The target is the ribonuclease P protein component from Candidatus Uhrbacteria.

Target sequence: MLSAENRLRKKKDFEILFAKGKNVFDTLYGVRFRKNMLPVSRFAFVVGTKVSKSAVVRNRIRRRLREIIRHRIFSLESGYDVAFIARVEAKNASFHVLEERMDALLKKTPFLKKDV

Starting nanobody, numbered sequentially along the chain: EVQLLESGGGLVQAGDSLRLSCAASGRTFILEAMGWFRQAPGKEREFVAAIDWSDGSTYYADSVKGRFTISRDNAKNTVYLQMNSLKPEDTAIYYCAAMIFLLDGWYLNPVYYDYWGQGTQVTVSS

Here is the predicted structure of the unmutated complex.
Amino acid sequence: MLSAENRLRKKKDFEILFAKGKNVFDTLYGVRFRKNMLPVSRFAFVVGTKVSKSAVVRNRIRRRLREIIRHRIFSLESGYDVAFIARVEAKNASFHVLEERMDALLKKTPFLKKDV
Amino acid sequence: EVQLLESGGGLVQAGDSLRLSCAASGRTFILEAMGWFRQAPGKEREFVAAIDWSDGSTYYADSVKGRFTISRDNAKNTVYLQMNSLKPEDTAIYYCAAMIFLLDGWYLNPVYYDYWGQGTQVTVSS
């Protein structure tokens, strides 16, 4: 589970992220991201009703995405607000496929730490 | 990237009809919705109409229901706004907008639209 300081929760912060953030895409996801003025990065995981009308299914997908990012938190730069948005194609993807595609997506972003 | 090009604006008289077009080009396969906003002089940009890309559902501002119709041509990646029974209060710059992710109610809020056209002027004289 991500710690509370790493959760993007406030509506205003979320709206600013969508108004001013940059996008990167994959077949299963989009990501919206933006530098913030904080010593930490904050993450949101968005699964809309177009992915599934079942709240149980949407919550399961959100939990899987949180797990994937939680395991990678030390590989990610601080100082970003980030939203991961599931596309319809994520509904039936296995956890392994969700992980593989997330790793591919993160390589396209500026908030994945480079090997040093 | 996605580019939006509006056309069809102009000067008309009250009661006339006008049809706006918005052609989308580029990576249009990422879009989940398109819509129209308008901005009258001295006012904030306001929602007019939107269409869901996947199921064709349409949404309208109360002020235009029954007079305006949004539609799309999937083969041409184009949306249309048919504006009937135009009134002077419909005078505004009309902006086409496109949204990558459509969630519940997001079509109303311009902050969730990722791409915008340059706008086309519609002027309705009495």
């Amino acid at each position: 589970m991500l710690s509370a300081e790493n959760r993007l929760r406030k509506k205003k912060d979320f709206e600013i992220l969508f108004a001013k953030g940059k996008n990167v895409f994959d077949t299963l996801y989009g990501v919206r991201f933006r530098k913030n003025m904080l010593p930490v990065s904050r993450f949101a995981f968005v699964v809309g009703t177009k992915v599934s009308k079942s709240a149980v299914v949407r919550n399961r997908i959100r939990r899987r995405l949180r797990e994937i990012i939680r395991h990678r938190i030390f590989s990610l730069e601080s100082g970003y607000d980030v939203a991961f948005i599931a596309r319809v194609e994520a509904k039936n993807a296995s956890f392994h496929v969700l992980e593989e595609r997330m790793d591919a997506l993160l390589k396209k972003t500026p908030f994945l730490k480079k090997d040093v | 990237e996605v580019q939006l090009l509006e056309s069809g604006g102009g000067l008309v008289q009250a009661g006339d009809s006008l049809r706006l077009s918005c052609a989308a080009s580029g990576r249009t396969f990422i879009l989940e919705a398109m819509g129209w906003f308008r901005q009258a002089p001295g006012k904030e940009r306001e929602f007019v109409a939107a269409i869901d890309w996947s199921d064709g559902s349409t949404y309208y501002a109360d002020s235009v229901k029954g007079r305006f119709t949004i539609s799309r041509d999937n083969a041409k990646n184009t949306v249309y706004l048919q504006m009937n029974s135009l009134k002077p209060e419909d005078t505004a710059i009309y902006y086409c907008a496109a949204m990558i992710f459509l969630l519940d109610g997001w079509y109303l809020n311009p902050v969730y639209y990722d791409y915008w056209g340059q706008g086309t002027q519609v002027t309705v004289s009495s």

All structures and binding outcomes here are computer predictions, not measurements.

## Mutant 1

Problem: In the binder's CDR3 loop, Phe101 touches target Gly30 and Ile85, Val111 touches Ala19, and Tyr112 touches Phe18. What follows from Phe101 to Ile, Val111 to Ala and Tyr112 to Lys?

Solution: The mutant is predicted to bind worse, so the parent sequence stays. No reliable pose emerges. Losing two rings probably weakens hydrophobic packing, though no mutation is isolated.

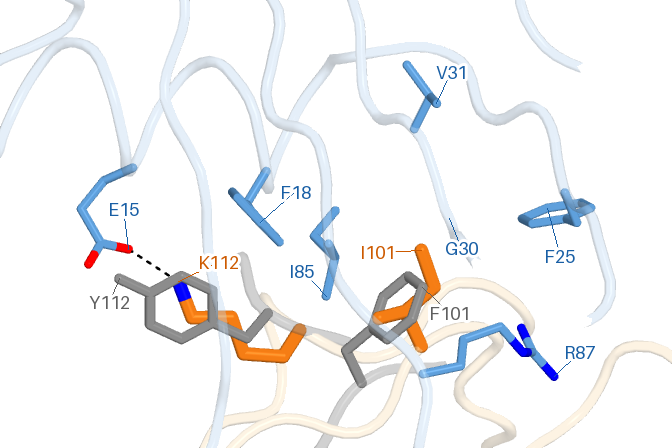
Phe101 to Ile and Tyr112 to Lys near target Phe18 and Ile85, with old side chains gray, new ones orange and target residues blue. Each close-up shows one of several predicted models, with close polar atoms joined by dashes; the discussion ignores those that don't recur across predictions.

## Mutant 2

Problem: Binder Leu103 rests on target Val46 and Gly48, and Asp114 forms a salt bridge with target Arg32. How do Leu103 to Lys and Asp114 to Gly fare?

Solution: The prediction hardly moves, and neither is kept. Lys103 only grazes those residues and Gly114 has no stable partner, suggesting the salt bridge is dispensable.

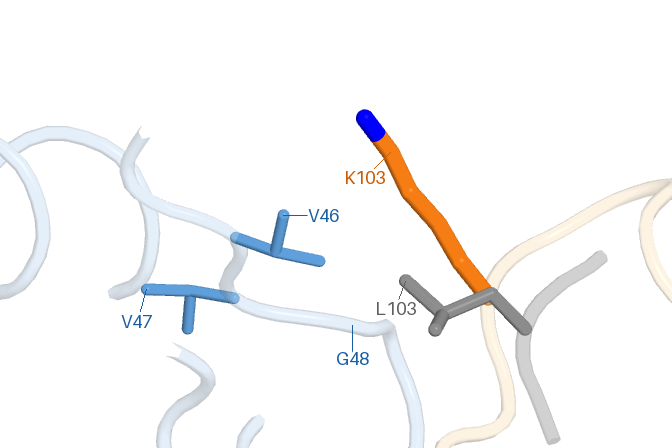
Leu103 to Lys beside target Val46 and Gly48.

## Mutant 3

Problem: Binder Ile100 meets target Phe25, and Leu102 meets target Lys50. What about Ile100 to Val with Leu102 to Pro?

Solution: The pair comes out behind in the prediction and is dropped. Its placement is uncertain, but valine offers less surface and proline may distort CDR3.

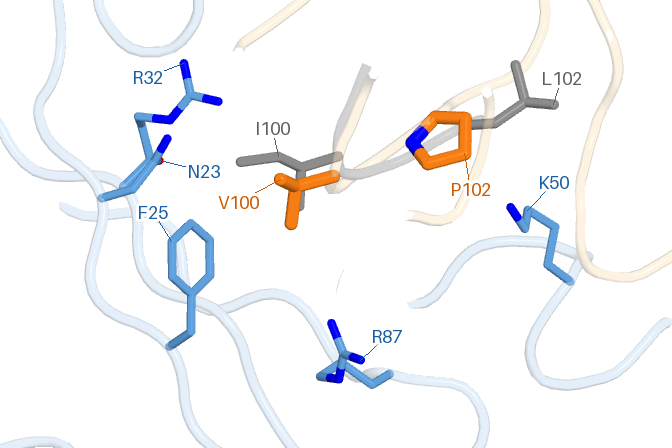
Ile100 to Val and Leu102 to Pro near target Phe25 and Lys50.

## Mutant 4

Problem: Binder Ser54 hydrogen-bonds to target Lys50, while Tyr112 and Asp114 engage target Phe18 and Arg32. What do Ser54 to Leu, Tyr112 to Gln and Asp114 to Val do?

Solution: Predicted binding is worse, and the parent sequence stands. Without a trustworthy pose the cause is unclear, though losing the ring against Phe18 is plausible.

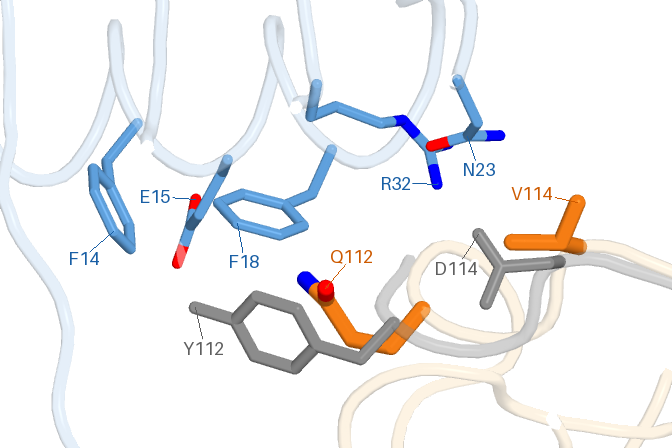
Asp114 to Val and Tyr112 to Gln near target Arg32 and Phe18.

## Mutant 5

Problem: Binder Ser54 bonds to target Lys50, whereas Asn109 has no lasting contact. How does Ser54 to Arg with Asn109 to Ser compare?

Solution: It comes out about level in the prediction and is set aside. Arg54 reaches target Val88 and pairs with Glu89, perhaps offsetting the lost hydrogen bond. Ser109 stays unengaged.

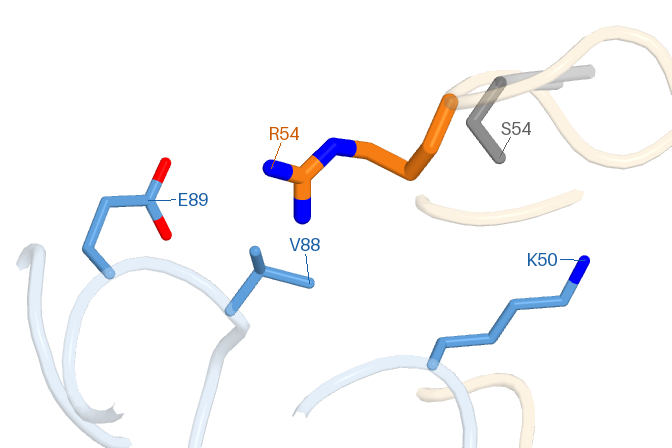
Ser54 to Arg near target Lys50, Val88 and Glu89.

## Mutant 6

Problem: Binder Tyr112 lies against target Phe18, and Asp114 pairs with target Arg32. What comes of Tyr112 to Phe and Asp114 to Tyr?

Solution: Predicted binding is about unchanged, so neither is adopted. Phe112 still meets Phe18, suggesting the hydroxyl is optional. Tyr114 leans on Arg32 and hydrogen-bonds to the backbone of target Gly21.

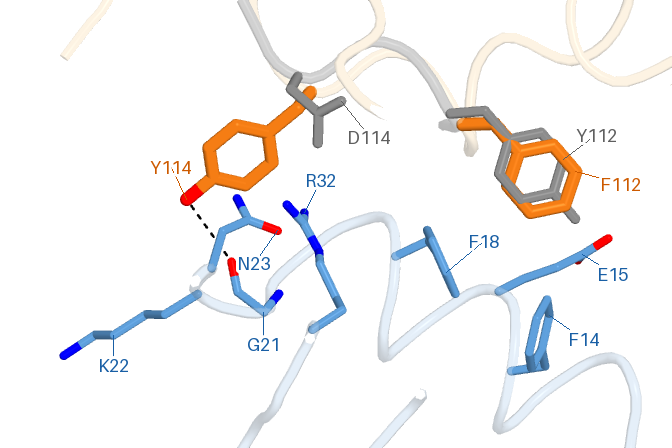
Asp114 to Tyr and Tyr112 to Phe near target Phe18, Gly21 and Arg32.

## Mutant 7

Problem: Binder Asp52 forms a salt bridge with target Lys50, and Leu103 touches target Val46 and Gly48. What happens with Asp52 to Asn and Leu103 to Arg?

Solution: This mutant is predicted to bind worse and is discarded. It cannot be placed reliably. Removing an acid and adding a base near Lys50 may be electrostatically unfavorable.

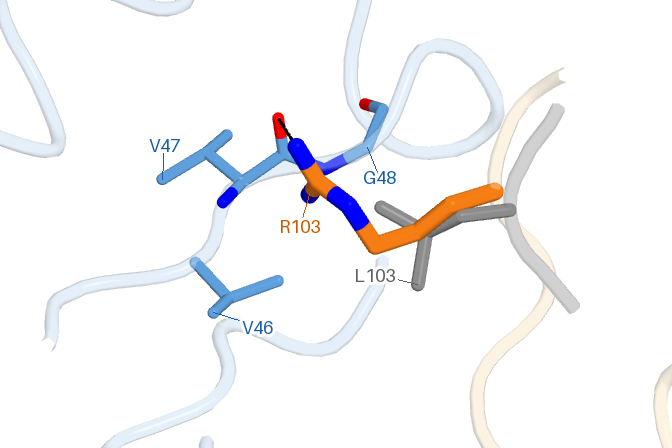
Leu103 to Arg beside target Val46 and Gly48.

## Mutant 8

Problem: Binder Phe101 covers target Gly30 and Ile85, while Leu103 sits on target Val46 and Gly48. What about Phe101 to Gly with Leu103 to Phe?

Solution: The prediction puts it behind the parent sequence, which stays. The geometry is unresolved, but glycine probably leaves a gap that a ring at 103 cannot fill.

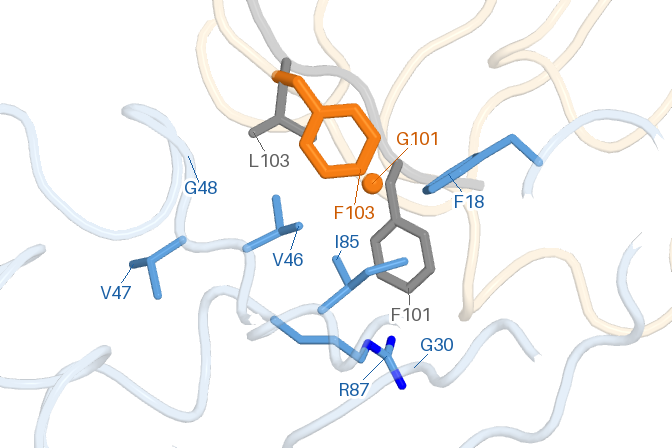
Leu103 to Phe and Phe101 to Gly near target Val46, Gly30 and Ile85.

## Mutant 9

Problem: Binder Phe101 touches target Gly30 and Ile85, Asp104 hydrogen-bonds to Thr49, and Tyr112 touches Phe18. How do Phe101 to Tyr, Asp104 to Leu and Tyr112 to Phe fare?

Solution: The prediction is roughly a tie, and none is kept. Tyr101 adds target Phe18 and Phe112 adds target Glu15, while Leu104 loses Thr49. Extra packing may balance the missing bond.

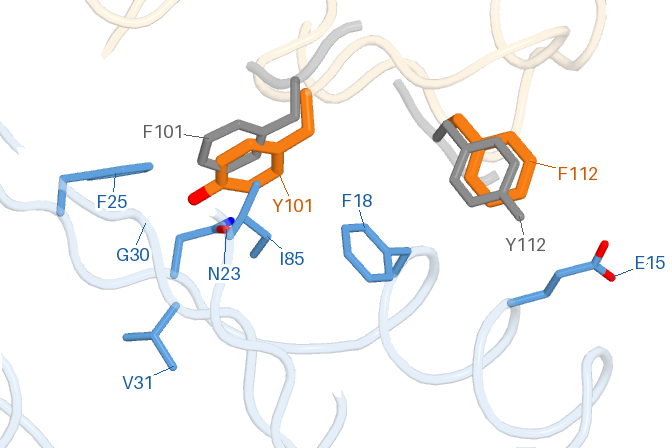
Phe101 to Tyr and Tyr112 to Phe near target Glu15, Phe18 and Ile85.

## Mutant 10

Problem: Binder Leu102 contacts target Lys50, and Val111 contacts Ala19 on a target helix. What do Leu102 to Val and Val111 to Phe bring?

Solution: The mutant comes out behind in the prediction and is dropped. No dependable pose explains why, though phenylalanine may be too bulky against the helix.

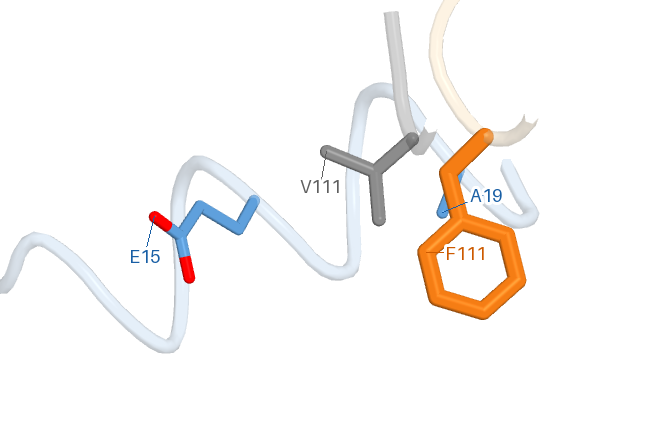
Val111 to Phe beside target Glu15 and Ala19.

## Mutant 11

Problem: Binder Ile30, in CDR1, touches target Phe25, and Trp106 touches target Phe14 and Phe18. What follows from Ile30 to Arg and Trp106 to Arg?

Solution: The mutant is predicted to bind better and becomes the parent sequence. Arg30 retains Phe25 and Arg106 retains Phe14. Binder Leu103 trades target Val46 for Phe18, while Asp104 gains target Gly48 and a hydrogen bond to Thr49's backbone. Arginine can lie favorably against aromatic rings, so that chemistry or the resettled loop may contribute.

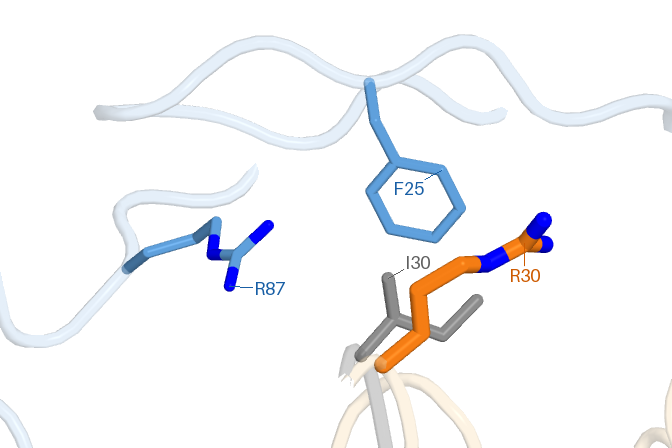
Ile30 to Arg near target Phe25 and Arg87.

## Mutant 12

Problem: Binder Leu103 now touches target Phe14 and Phe18, while Asp104 touches target Gly48 and hydrogen-bonds to Thr49. What about Leu103 to Pro with Asp104 to Glu?

Solution: The pair falls far behind in the prediction and is discarded. Its pose is uncertain. Proline may bend the loop, and the longer glutamate may misalign the bonds to Thr49.

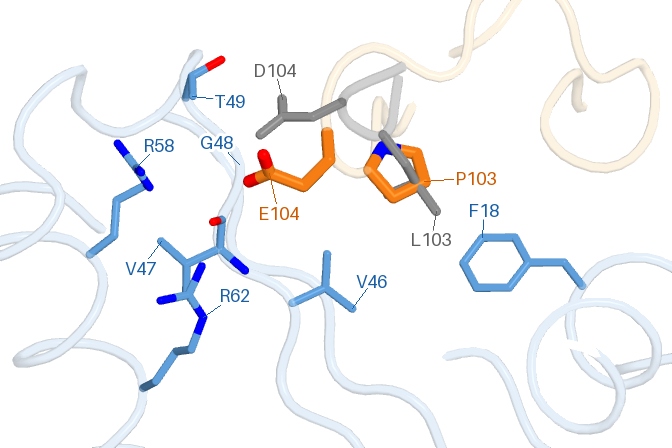
Asp104 to Glu and Leu103 to Pro near target Phe18, Gly48 and Thr49.

## Mutant 13

Problem: Binder Ser54, in CDR2, now only brushes target Lys50, and Met99 has no stable contact. How do Ser54 to Arg and Met99 to Ala fare?

Solution: They come out ahead in the prediction, and both carry forward. Arg54 and binder Asp55 settle against Lys50, Ala99 stays unengaged, and Arg30 gains target Thr27 and a backbone hydrogen bond with Arg87. Since mutant 5 also had Arg54 and tied, the gain may depend on Ala99 or the changed parent sequence.

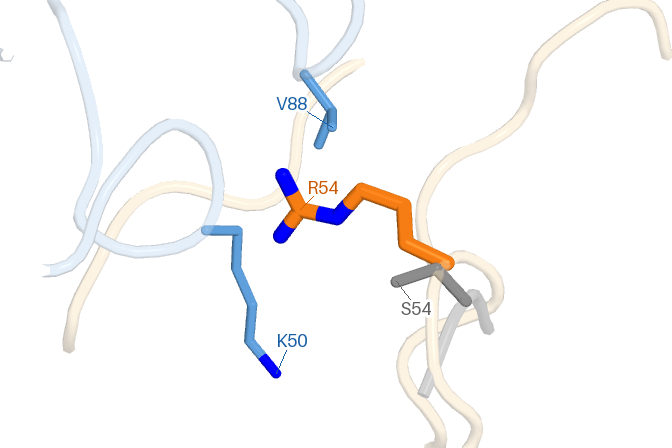
Ser54 to Arg near target Lys50 and Val88.

## Mutant 14

Problem: Binder Asp52 pairs with target Lys50, and Val111 rests on target Ala19. What happens with Asp52 to Trp and Val111 to Met?

Solution: Predicted binding is far worse, so the parent sequence stays. No convincing pose is found. Both side chains grow, and crowding at either site is possible.

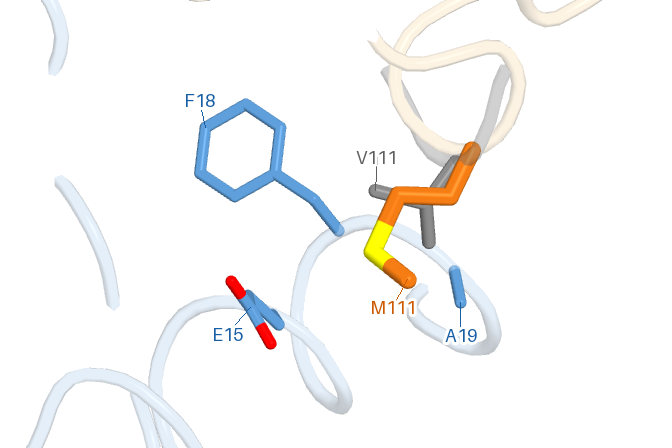
Val111 to Met near target Glu15, Phe18 and Ala19.

## Mutant 15

Problem: Binder Phe29, Leu31 and Leu102 currently lack persistent target contacts. What do Phe29 to Leu, Leu31 to Ile and Leu102 to Phe do?

Solution: The mutant is predicted to bind better and replaces the parent sequence. None of the new residues holds a contact, so the effect seems indirect. Gains include binder Phe101 on target Phe18 and a hydrogen bond from Asn109 to target Glu15. Binder Arg30 loses target Thr27 and Arg87, and binder Glu32 loses its salt bridge to Arg87.

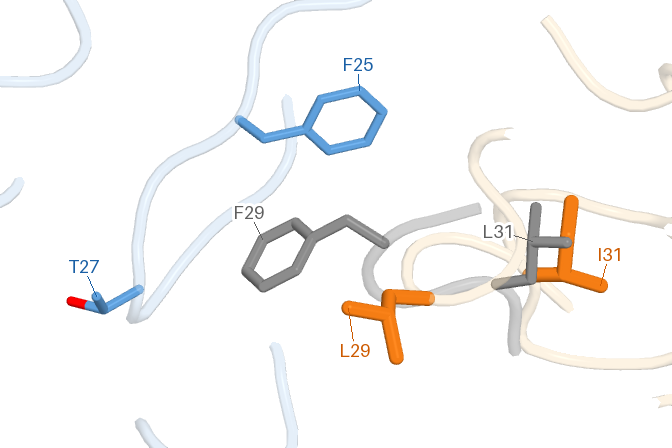
Phe29 to Leu and Leu31 to Ile near target Phe25 and Thr27.

## Mutant 16

Problem: Binder Asp52 still pairs with target Lys50, and Ile100 lies on target Phe25. How does Asp52 to Tyr with Ile100 to Pro compare?

Solution: It comes out ahead in the prediction and is kept. Tyr52 lies along Lys50, and Pro100 retains Phe25. Binder Arg54 moves from Lys50 to target Val88 and Glu89, despite nearing the like-charged Arg87. Binder Asp55 loses its packing against Lys50, and Leu103 leaves target Phe14. Tyrosine may suit lysine's hydrocarbon stem, and proline may stiffen CDR3, but their effects cannot be separated.

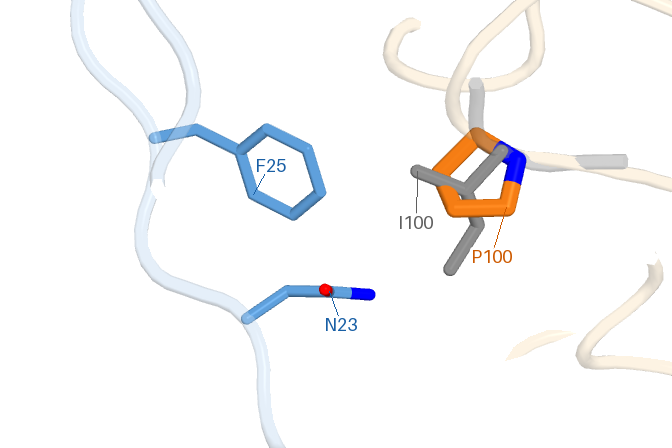
Ile100 to Pro beside target Asn23 and Phe25.

## The resulting design

Mutant 16 is the best overall, with a confidently modelled interface and far better predicted binding than the start.

Final sequence: EVQLLESGGGLVQAGDSLRLSCAASGRTLRIEAMGWFRQAPGKEREFVAAIYWRDGSTYYADSVKGRFTISRDNAKNTVYLQMNSLKPEDTAIYYCAAAPFFLDGRYLNPVYYDYWGQGTQVTVSS

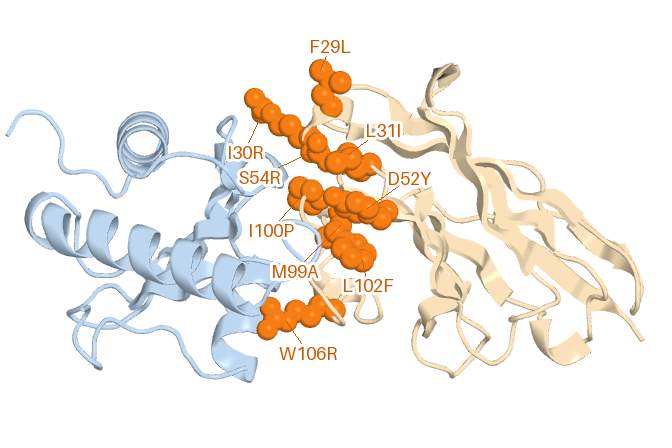
The final complex, with the target pale blue, the binder pale orange and side chains that differ from the start as orange spheres.

## What does this target want from a binder?

The predictions favor a CDR3 that covers the target's hydrophobic helix and strand surfaces. That means an aromatic ring at binder position 101 against target Phe18, Phe25, Gly30 and Ile85, another at 112 against Phe14 and Phe18, leucine at 103 on Phe18, and compact valine at 111 on Ala19. Binder Arg30 and Pro100 meet target Phe25, and Arg106 meets Phe14.

Around this patch, the favored design uses binder Asp104 to hydrogen-bond to target Thr49, and Arg54 to pair with target Glu89. It surrounds target Lys50 with rings at 52 and 102, an acid at 55, and hydroxyls at 57 and 59. Binder Asp114 pairs with target Arg32 but appears replaceable.

The predictions disfavor mutants that remove the ring at 101 or 112, replace Val111, or put proline at 102 or 103. Each of these changes comes with other mutations, so the warnings remain inferences.